Q: The target is the HSP18 transcriptional regulator from Actinomycetes, possibly just one domain of it: MAKTDPEDLEQRRREAEELLLAKYGGGRSWLDPVRVMHAVRAAADHYGPGDGEQVEVPAADVLAALTQLDEARAALDTLERDLTRAARRRGASWQQIADHLGLASRSSAESRAVRLERDAATYRGDRYPEKQRAARARDRSGDAWCRANEARLRAATRSLARLGDRWEQLARTASAEQLGTWHRDLDGPALAARLRSLRLVLGSDGAELPGGDAAAARDEVLALLDELIAARHGGKDVSTGQ

The starting design is a 75-residue minibinder: DRALIRFLASNQGSPFGQWFLENIMADFIDEYVAEKRKNPELKKKLAKMSLKEEMEFMLRRFFYGEDDDEEEEEE

The predicted pose of the binder on its target:
């Protein structure tokens, strides 16, 4: 009868998460439950069974993805709670919230909000302490690197801004005005986050660069982002092991 | 939905697009770029694409896990 021992369920979830992170994690420090379930589903659909040299997605991977459903539902409940709080702070009535959620009455919206507050408090703290610690450690390491290298990040951002809008593909993603604002106003972690959002544009082989100063600015930013990625992964190289 | 993919591919500079790339996709983009660097055939294929086309390709991989030999859309 104790087949549903909570500790056994948590062990299975941890094992599933290790498998999912290793095979489908995409370099993330955390599993994104919605993304990873989509990734497994898409792999199963696109690799197809048994054709020549193709690799079948094993049933174990699909079963591991199913373990993410509860986390995905909890994440949506947390988002709903947060949006409800935000709406209330901005003056929305419980009746307006009920109407937009499709609930029959304002008291239904109030009861649902109370339930979400209780369930979020119960669920979050006990499920993934080791994964949360690892993710926080990665984020702390990355943020520490960004703070230590803030001047380099600012200089690289300024170099992109000084191109003006001459690099058209970059300007469509982040104008010279935006880049100028970023390098003046953001701290190291925020600058790094913005620069990471440009990585695809900066790394695109199809883009025609407007000159050598654009290539130099690109290379500097990409090199800094490579250092950041190394720092987030615990600095496994010799230079960070001192 | 494919409509979100098309929106993101065309609106990378919008506030939502920048937020999404920064907060949801940053780690995936890092891995995607690293894979592209290590795979000359993929890099050659992607060099033929416009930025919008490559963004759609990357987003399909992010949302659906689609690979290089994507099937054409049903007409």
């Amino acid at each position: 009868m104790a087949k549903t021992d909570p500790e056994d369920l948590e062990q299975r979830r941890r094992e599933a998460e290790e498998l999912l992170l290793a095979k489908y994690g995409g370099g993330r420090s955390w599993l994104d439950p919605v993304r990873v379930m989509h990734a497994v589903r898409a792999a199963a659909d696109h690799y197809g069974p048994g054709d020549g040299e193709q690799v079948e997605v094993p049933a174990a991977d699909v079963l591991a993805a199913l373990t993410q459903l509860d986390e995905a539902r909890a994440a949506l409940d947390t988002l709903e709670r947060d949006l409800t709080r935000a709406a209330r702070r901005r003056g929305a009535s419980w009746q307006q919230i009920a109407d937009h959620l499709g609930l029959a009455s304002r008291s239904s919206a109030e009861s649902r909000a109370v339930r979400l507050e209780r369930d979020a408090a119960t669920y979050r703290g006990d499920r993934y302490p080791e994964k949360q610690r690892a993710a926080r450690a990665r984020d702390r390491s990355g943020d520490a690197w960004c703070r230590a290298n803030e001047a380099r990040l600012r200089a690289a951002t300024r170099s992109l801004a000084r191109l003006g809008d001459r690099w058209e593909q970059l300007a469509r993603t982040a104008s010279a005005e935006q880049l100028g604002t970023w390098h003046r106003d953001l701290d190291g972690p925020a600058l790094a986050a913005r620069l990471r959002s440009l990585r695809l544009v900066l790394g695109s082989d199809g883009a025609e660069l407007p000159g050598g100063d654009a290539a130099a600015a690109r290379d500097e930013v990409l090199a800094l982002l490579d250092e950041l990625i190394a720092a987030r992964h615990g600095g496994k190289d010799v230079s960070t092991g001192q | 939905d494919r409509a979100l993919i098309r929106f993101l591919a065309s609106n990378q500079g919008s506030p939502f697009g920048q937020w999404f790339l920064e907060n949801i996709m940053a780690d995936f983009i890092d891995e995607y770029v690293a894979e592209k660097r290590k795979n000359p055939e993929l890099k050659k294929k992607l060099a033929k694409m416009s930025l919008k086309e490559e963004m759609e390709f990357m987003l399909r991989r992010f949302f659906y896990g689609e690979d290089d030999d994507e099937e054409e859309e049903e007409e």

Where do they meet?

A: All structures and binding outcomes here come from computation, not measurement. The binder's second helix supplies much of the interface. Its Q18 hydrogen-bonds to the backbone of target T173, and its E22 forms a salt bridge with target R194. Binder D27 and D30 face a cluster of target arginines that includes R196, R199 and R232, while binder R37 pairs with target D226.

There is also a hydrophobic patch. Binder Y32, along with E54, M55 and M58 from the fourth helix, surrounds target L200, and binder L51 lies against target Q169 and V201.

Q: Each design is compared with the parent sequence, meaning the best one so far. Does F7Y make the binder–target association less stable?

A: No, predicted stability is about the same. F7, in the binder's first helix, has no lasting contact with the target. Tyrosine adds a hydroxyl to the ring but only grazes target Y47 and E53, probably too lightly to matter. Elsewhere, binder F28 settles against target G26. The change is not kept.

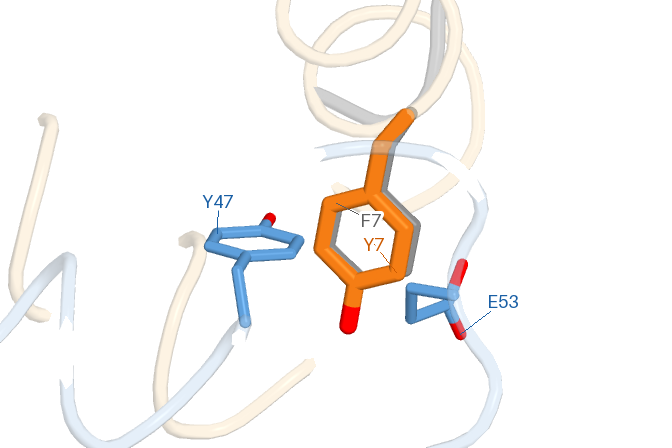
F7Y near target Y47 and E53, with the old side chain in gray, the new one in orange and target residues in blue. Dashes in these pictures mark polar contacts in a single prediction; the text follows the consensus of the predictions, so the two can differ.

Q: How would you characterise the effect of F63M on binding?

A: Neutral: modelled binding is unaltered. F63, in the fourth helix, only brushes target H38, and methionine makes no steady contact, so there seems to be little to lose. Binder G13 gains a backbone hydrogen bond with target R172 and binder Q18 gains a hydrogen bond to target Q178, while binder I29 leaves target R199. The parent sequence stays as it is.

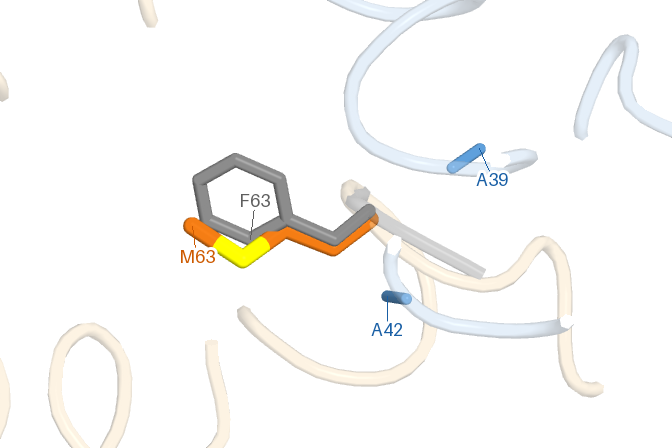
F63M, shown with target A39 and A42.

Q: Does binding survive F62W intact?

A: Yes, it is predicted to stay intact, with no clear gain. F62, also in the fourth helix, lightly touches target R35. With tryptophan the binder shifts its pose, and the larger ring skims target H38 instead. Another aromatic appears to be tolerated here, but the change is not carried forward.

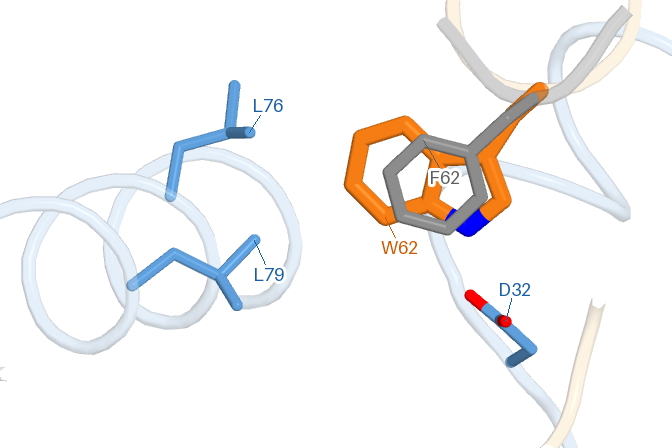
F62W, shown with target D32, L76 and L79.

Q: Up, down, or flat: binding after Q12P?

A: Up, in the prediction, and this design becomes the parent sequence. Q12 sits in the loop before the second helix, in faint contact with target T173 and V201. Proline is in similarly faint contact with target R172 and T173. Nearby, binder G13 forms a backbone hydrogen bond with target R172, and binder Q18 reaches target Q178.

Proline restricts the backbone and may hold the loop in a shape that suits this surface. The same hydrogen bonds appear with F63M without any benefit, however, so they cannot be the whole explanation.

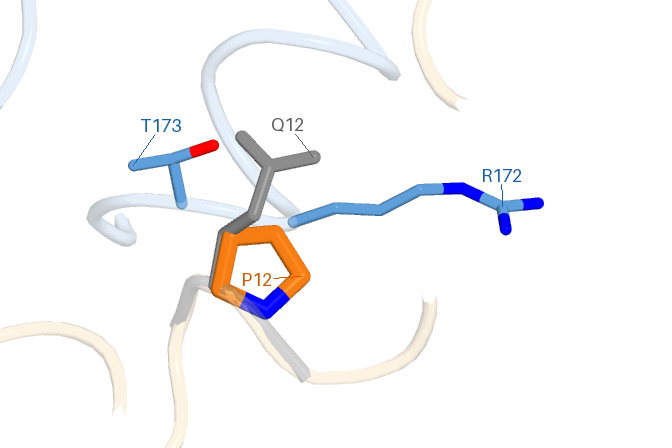
Q12P beside target R172 and T173.

Q: Relative to the parent sequence, would Q18N be expected to raise or lower binding?

A: Lower it, most likely, and by a lot. Binder Q18 hydrogen-bonds to target Q178 and to the backbone of target T173. Asparagine offers the same amide on a side chain one carbon shorter, and with it no reliable binding pose emerges. That leaves no new contacts to inspect, but a reasonable inference is that the amide needs glutamine's reach to meet its partners. Q18 stays.

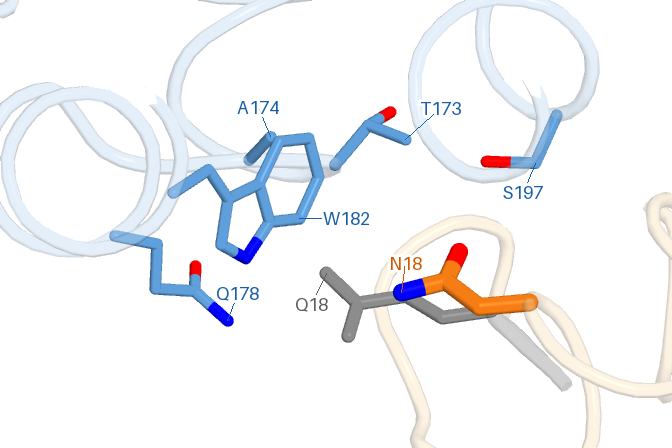
Q18N, shown with target T173, A174, Q178, W182 and S197.

Q: Does R6K/D27Y make the association less stable?

A: Yes, the modelled association becomes less stable. Neither arginine nor lysine at binder position 6, in the first helix, holds a contact with the target. D27, by contrast, forms salt bridges with target R28, R196 and R232. Tyrosine lies against those arginines and target G27, hydrogen-bonds to R232, and makes a backbone hydrogen bond with target G26. Binder F62 also gains contact with target K23 and Y24, while binder D1 loses its salt bridge to K23.

The new contacts look plentiful, but a neutral ring cannot balance clustered positive charges as a carboxylate does. That is the likely cost, although neither change is tested alone. Both are dropped.

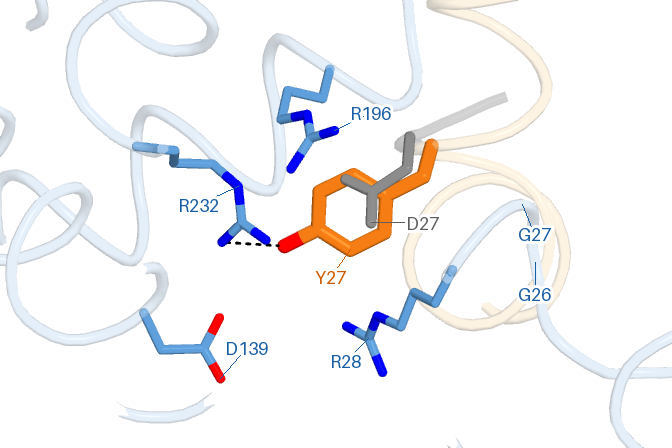
D27Y among target G26, G27, R28, D139, R196 and R232.

Q: What is the effect of R37K?

A: Neutral: computed binding is about the same. At position 37 in the second helix, lysine keeps arginine's salt bridge with target D226 and its closeness to the like-charged target R199. Either positive side chain seems to serve. The pose moves, bringing binder W19 onto target L79 and parting binder D1, A3 and F16 from target K23, V55 and A42, respectively. The parent sequence keeps R37.

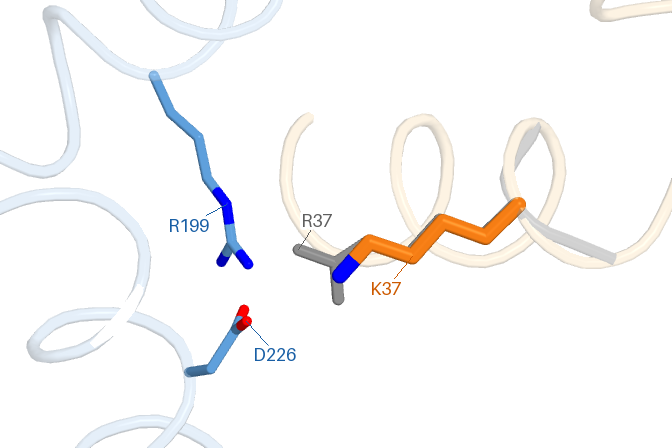
R37K with target R199 and D226.

Q: Does binding come through I24W intact?

A: No, it is predicted to weaken. I24, in the second helix, rests on the small target residue A39. Tryptophan lies against target V34, R35 and H38 instead. Meanwhile binder F16 comes away from target A43 and H46, and binder D1 loses its salt bridge with target K23. The bulky ring may not fit where isoleucine does, disturbing the packing along this target helix. The change is rejected.

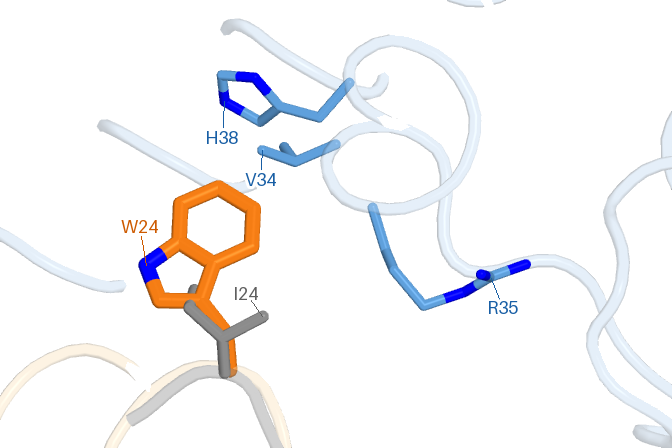
I24W against target V34, R35 and H38.

Q: Is binding up, down, or flat after E22K?

A: Up, as modelled, so K22 joins P12 in the parent sequence. E22, in the second helix, lies against target A193 and forms a salt bridge with target R194. Lysine gives up that bridge and rests against both residues. The salt bridge between binder D1 and target K23 also disappears.

Charge pairing would suggest the opposite result, and the contacts do not really explain the gain. Perhaps lysine's long hydrocarbon stem packs well here while its charged tip stays in water.

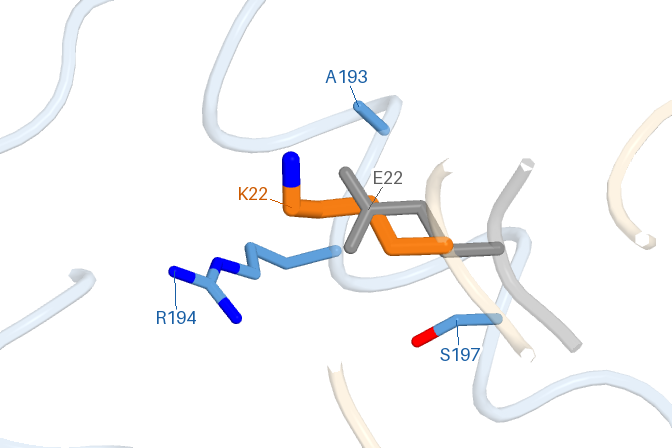
E22K beside target A193, R194 and S197.

Q: Would D1S be expected to raise or lower binding?

A: Raise it, most likely, and the change is carried forward. D1, at the binder's N-terminus, makes only glancing contact with target E56, and serine has no stable contact. Removing a negative charge near a glutamate could relieve some repulsion, but so slight a contact makes that a tentative explanation.

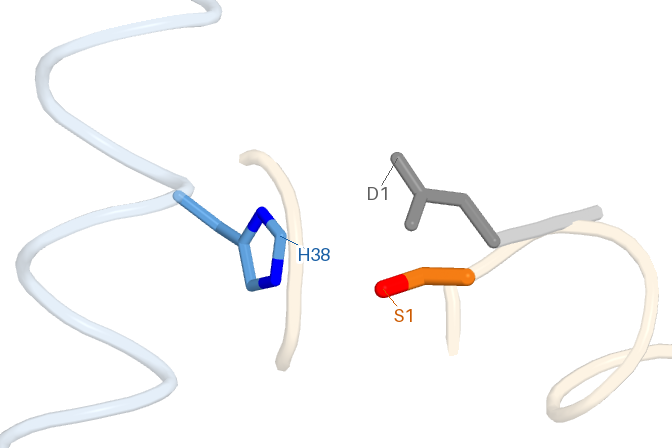
D1S, shown with target H38.

Q: Does F7Y/A34E make the association less stable?

A: No, the association is predicted to become more stable, and both changes enter the parent sequence. Where F7 has no steady contact, Y7 just reaches target Y47. Position 34, in the second helix, stays clear of the target as either alanine or glutamate. Binder I29 loses contact with target R199.

These contacts do not account for the improvement. Extra negative charge might suit a helix that faces so many arginines. Still, F7Y alone is neutral only in an earlier parent sequence, and A34E is never tested alone, so neither can take the credit.

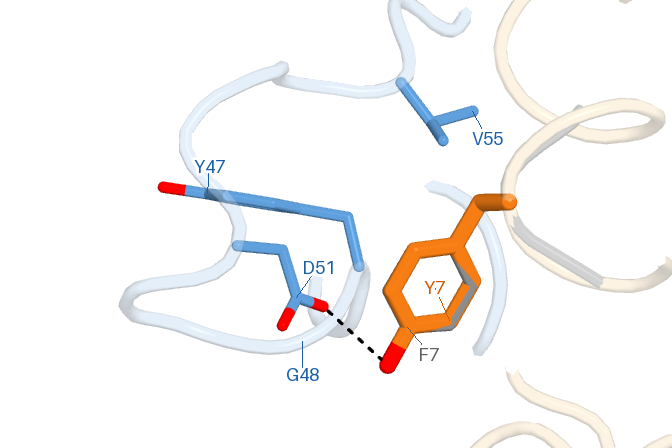
F7Y, shown with target Y47, G48, D51 and V55.

Q: How would you describe the effect of F62M?

A: Unfavourable: predicted binding suffers. In the current parent sequence, F62 lies on target G26, where the absence of a side chain lets a flat ring approach the backbone. Methionine makes no lasting contact. Binder W19 and I24 also lose their hold on target A42 and A39. Since tryptophan is tolerated here in the starting design, the position seems to prefer an aromatic ring, which may also support neighbouring packing. F62 is retained.

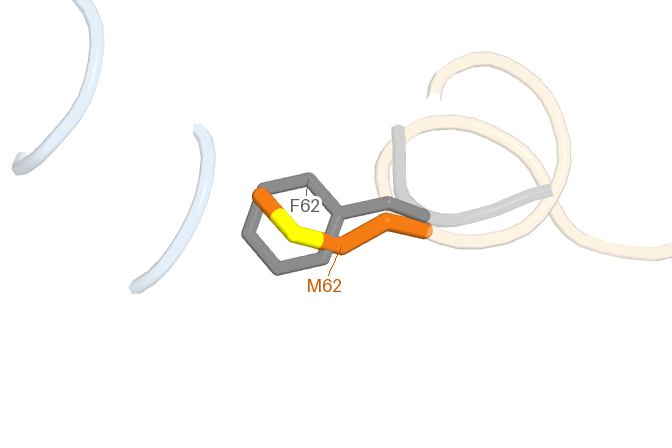
F62M, with no target residue close enough to be drawn.

Q: Does binding survive M55I/F62M intact?

A: No, the prediction is that it weakens sharply. In the fourth helix, I55 contacts target L200 just as M55 does. M62 leaves target G26 for R35, resting against it and forming a backbone hydrogen bond. Binder W19 and I24 again lose target A42 and A39, and binder K22 moves away from the charge of target R194.

The drop is larger than with F62M alone, which suggests that M55I adds a cost in this combination. Isoleucine branches close to the backbone and may fit around L200 less well than flexible methionine. Neither change is kept.

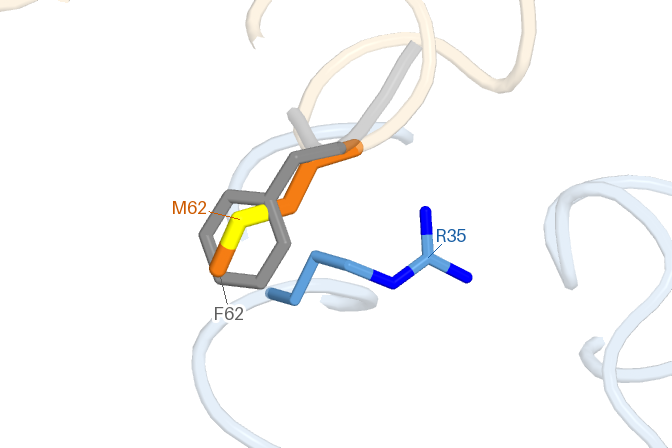
F62M beside target R35.

Q: Up, down, or flat after A26Y/M58W?

A: Far down, by the prediction. A26, in the second helix, scarcely meets target R196, whereas tyrosine lies against it and makes a backbone hydrogen bond. W58, like M58, contacts target L200. The pose shifts: binder I29 regains target R199, but binder I24 loses target A39, D27 loses its salt bridge with target R28, and K22 moves away from the charge of target R194.

The added bulk plausibly pushes the binder out of register, though the blame cannot be assigned to either change separately. The parent sequence is unchanged.

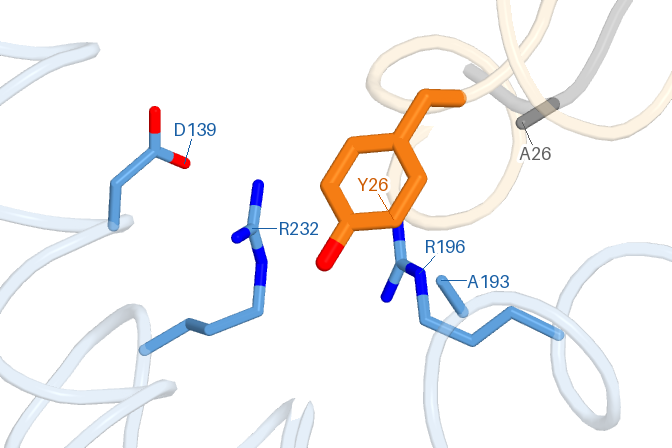
A26Y, shown with target D139, A193, R196 and R232.

Q: Would K43R be expected to raise or lower binding?

A: Neither; it would likely leave binding unchanged. K43, in the third helix, has only a marginal contact with target D205, and arginine holds none, while binder I24 picks up target R35. Keeping the same charge at the edge of the interface appears to matter little. The change is not adopted.

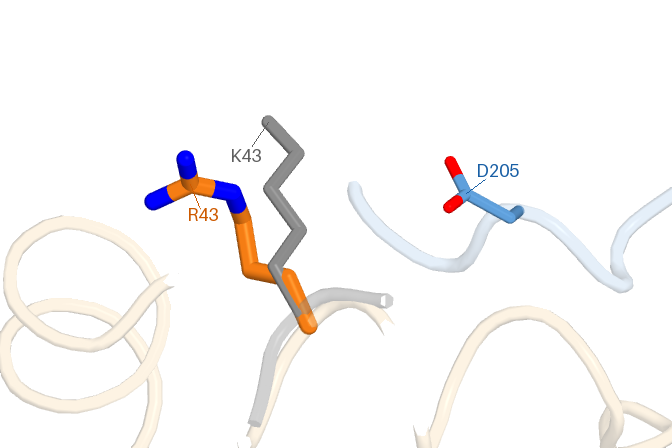
K43R near target D205.

Q: Which design is best overall?

A: The one carrying D1S/F7Y/Q12P/E22K/A34E. It is predicted to bind far better than the starting design, and its interface is modelled with confidence: SRALIRYLASNPGSPFGQWFLKNIMADFIDEYVEEKRKNPELKKKLAKMSLKEEMEFMLRRFFYGEDDDEEEEEE

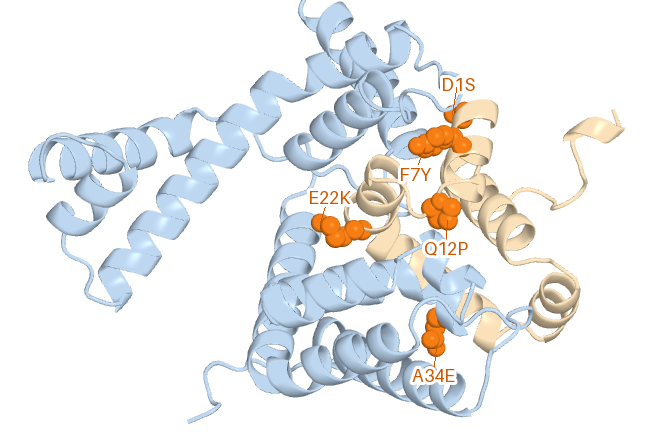
The whole final complex, with the target in pale blue, the binder in pale orange and side chains that differ from the start as orange spheres.

Q: What does this target want from a binder?

A: The predictions favour glutamine at binder position 18, long enough to reach target T173 and Q178, with proline at 12 in the preceding loop. They favour acidic residues at 27 and 30 facing the target's arginines, and either arginine or lysine at 37 opposite target D226. At 22, lysine does better than glutamate despite the nearby target R194.

For packing, the best model places binder Y32, E54, M55 and M58 around target L200, with L51 on target V201. Binder F16, W19 and a compact I24 lie along the target helix spanning H38 to H46, and aromatic rings at 28 and 62 rest on target G26. Away from the main contacts, the predictions favour serine at 1 and the combination of Y7 and E34, for less certain reasons.

They argue against shortening Q18, enlarging I24 to tryptophan, or replacing F62 with methionine, especially alongside M55I. Removing the charge at 27 and adding bulk at 26 and 58 also look risky, though that evidence comes from paired changes. In these models, a larger side chain that touches more of the target often fares worse than a smaller one with a suitable charge and shape.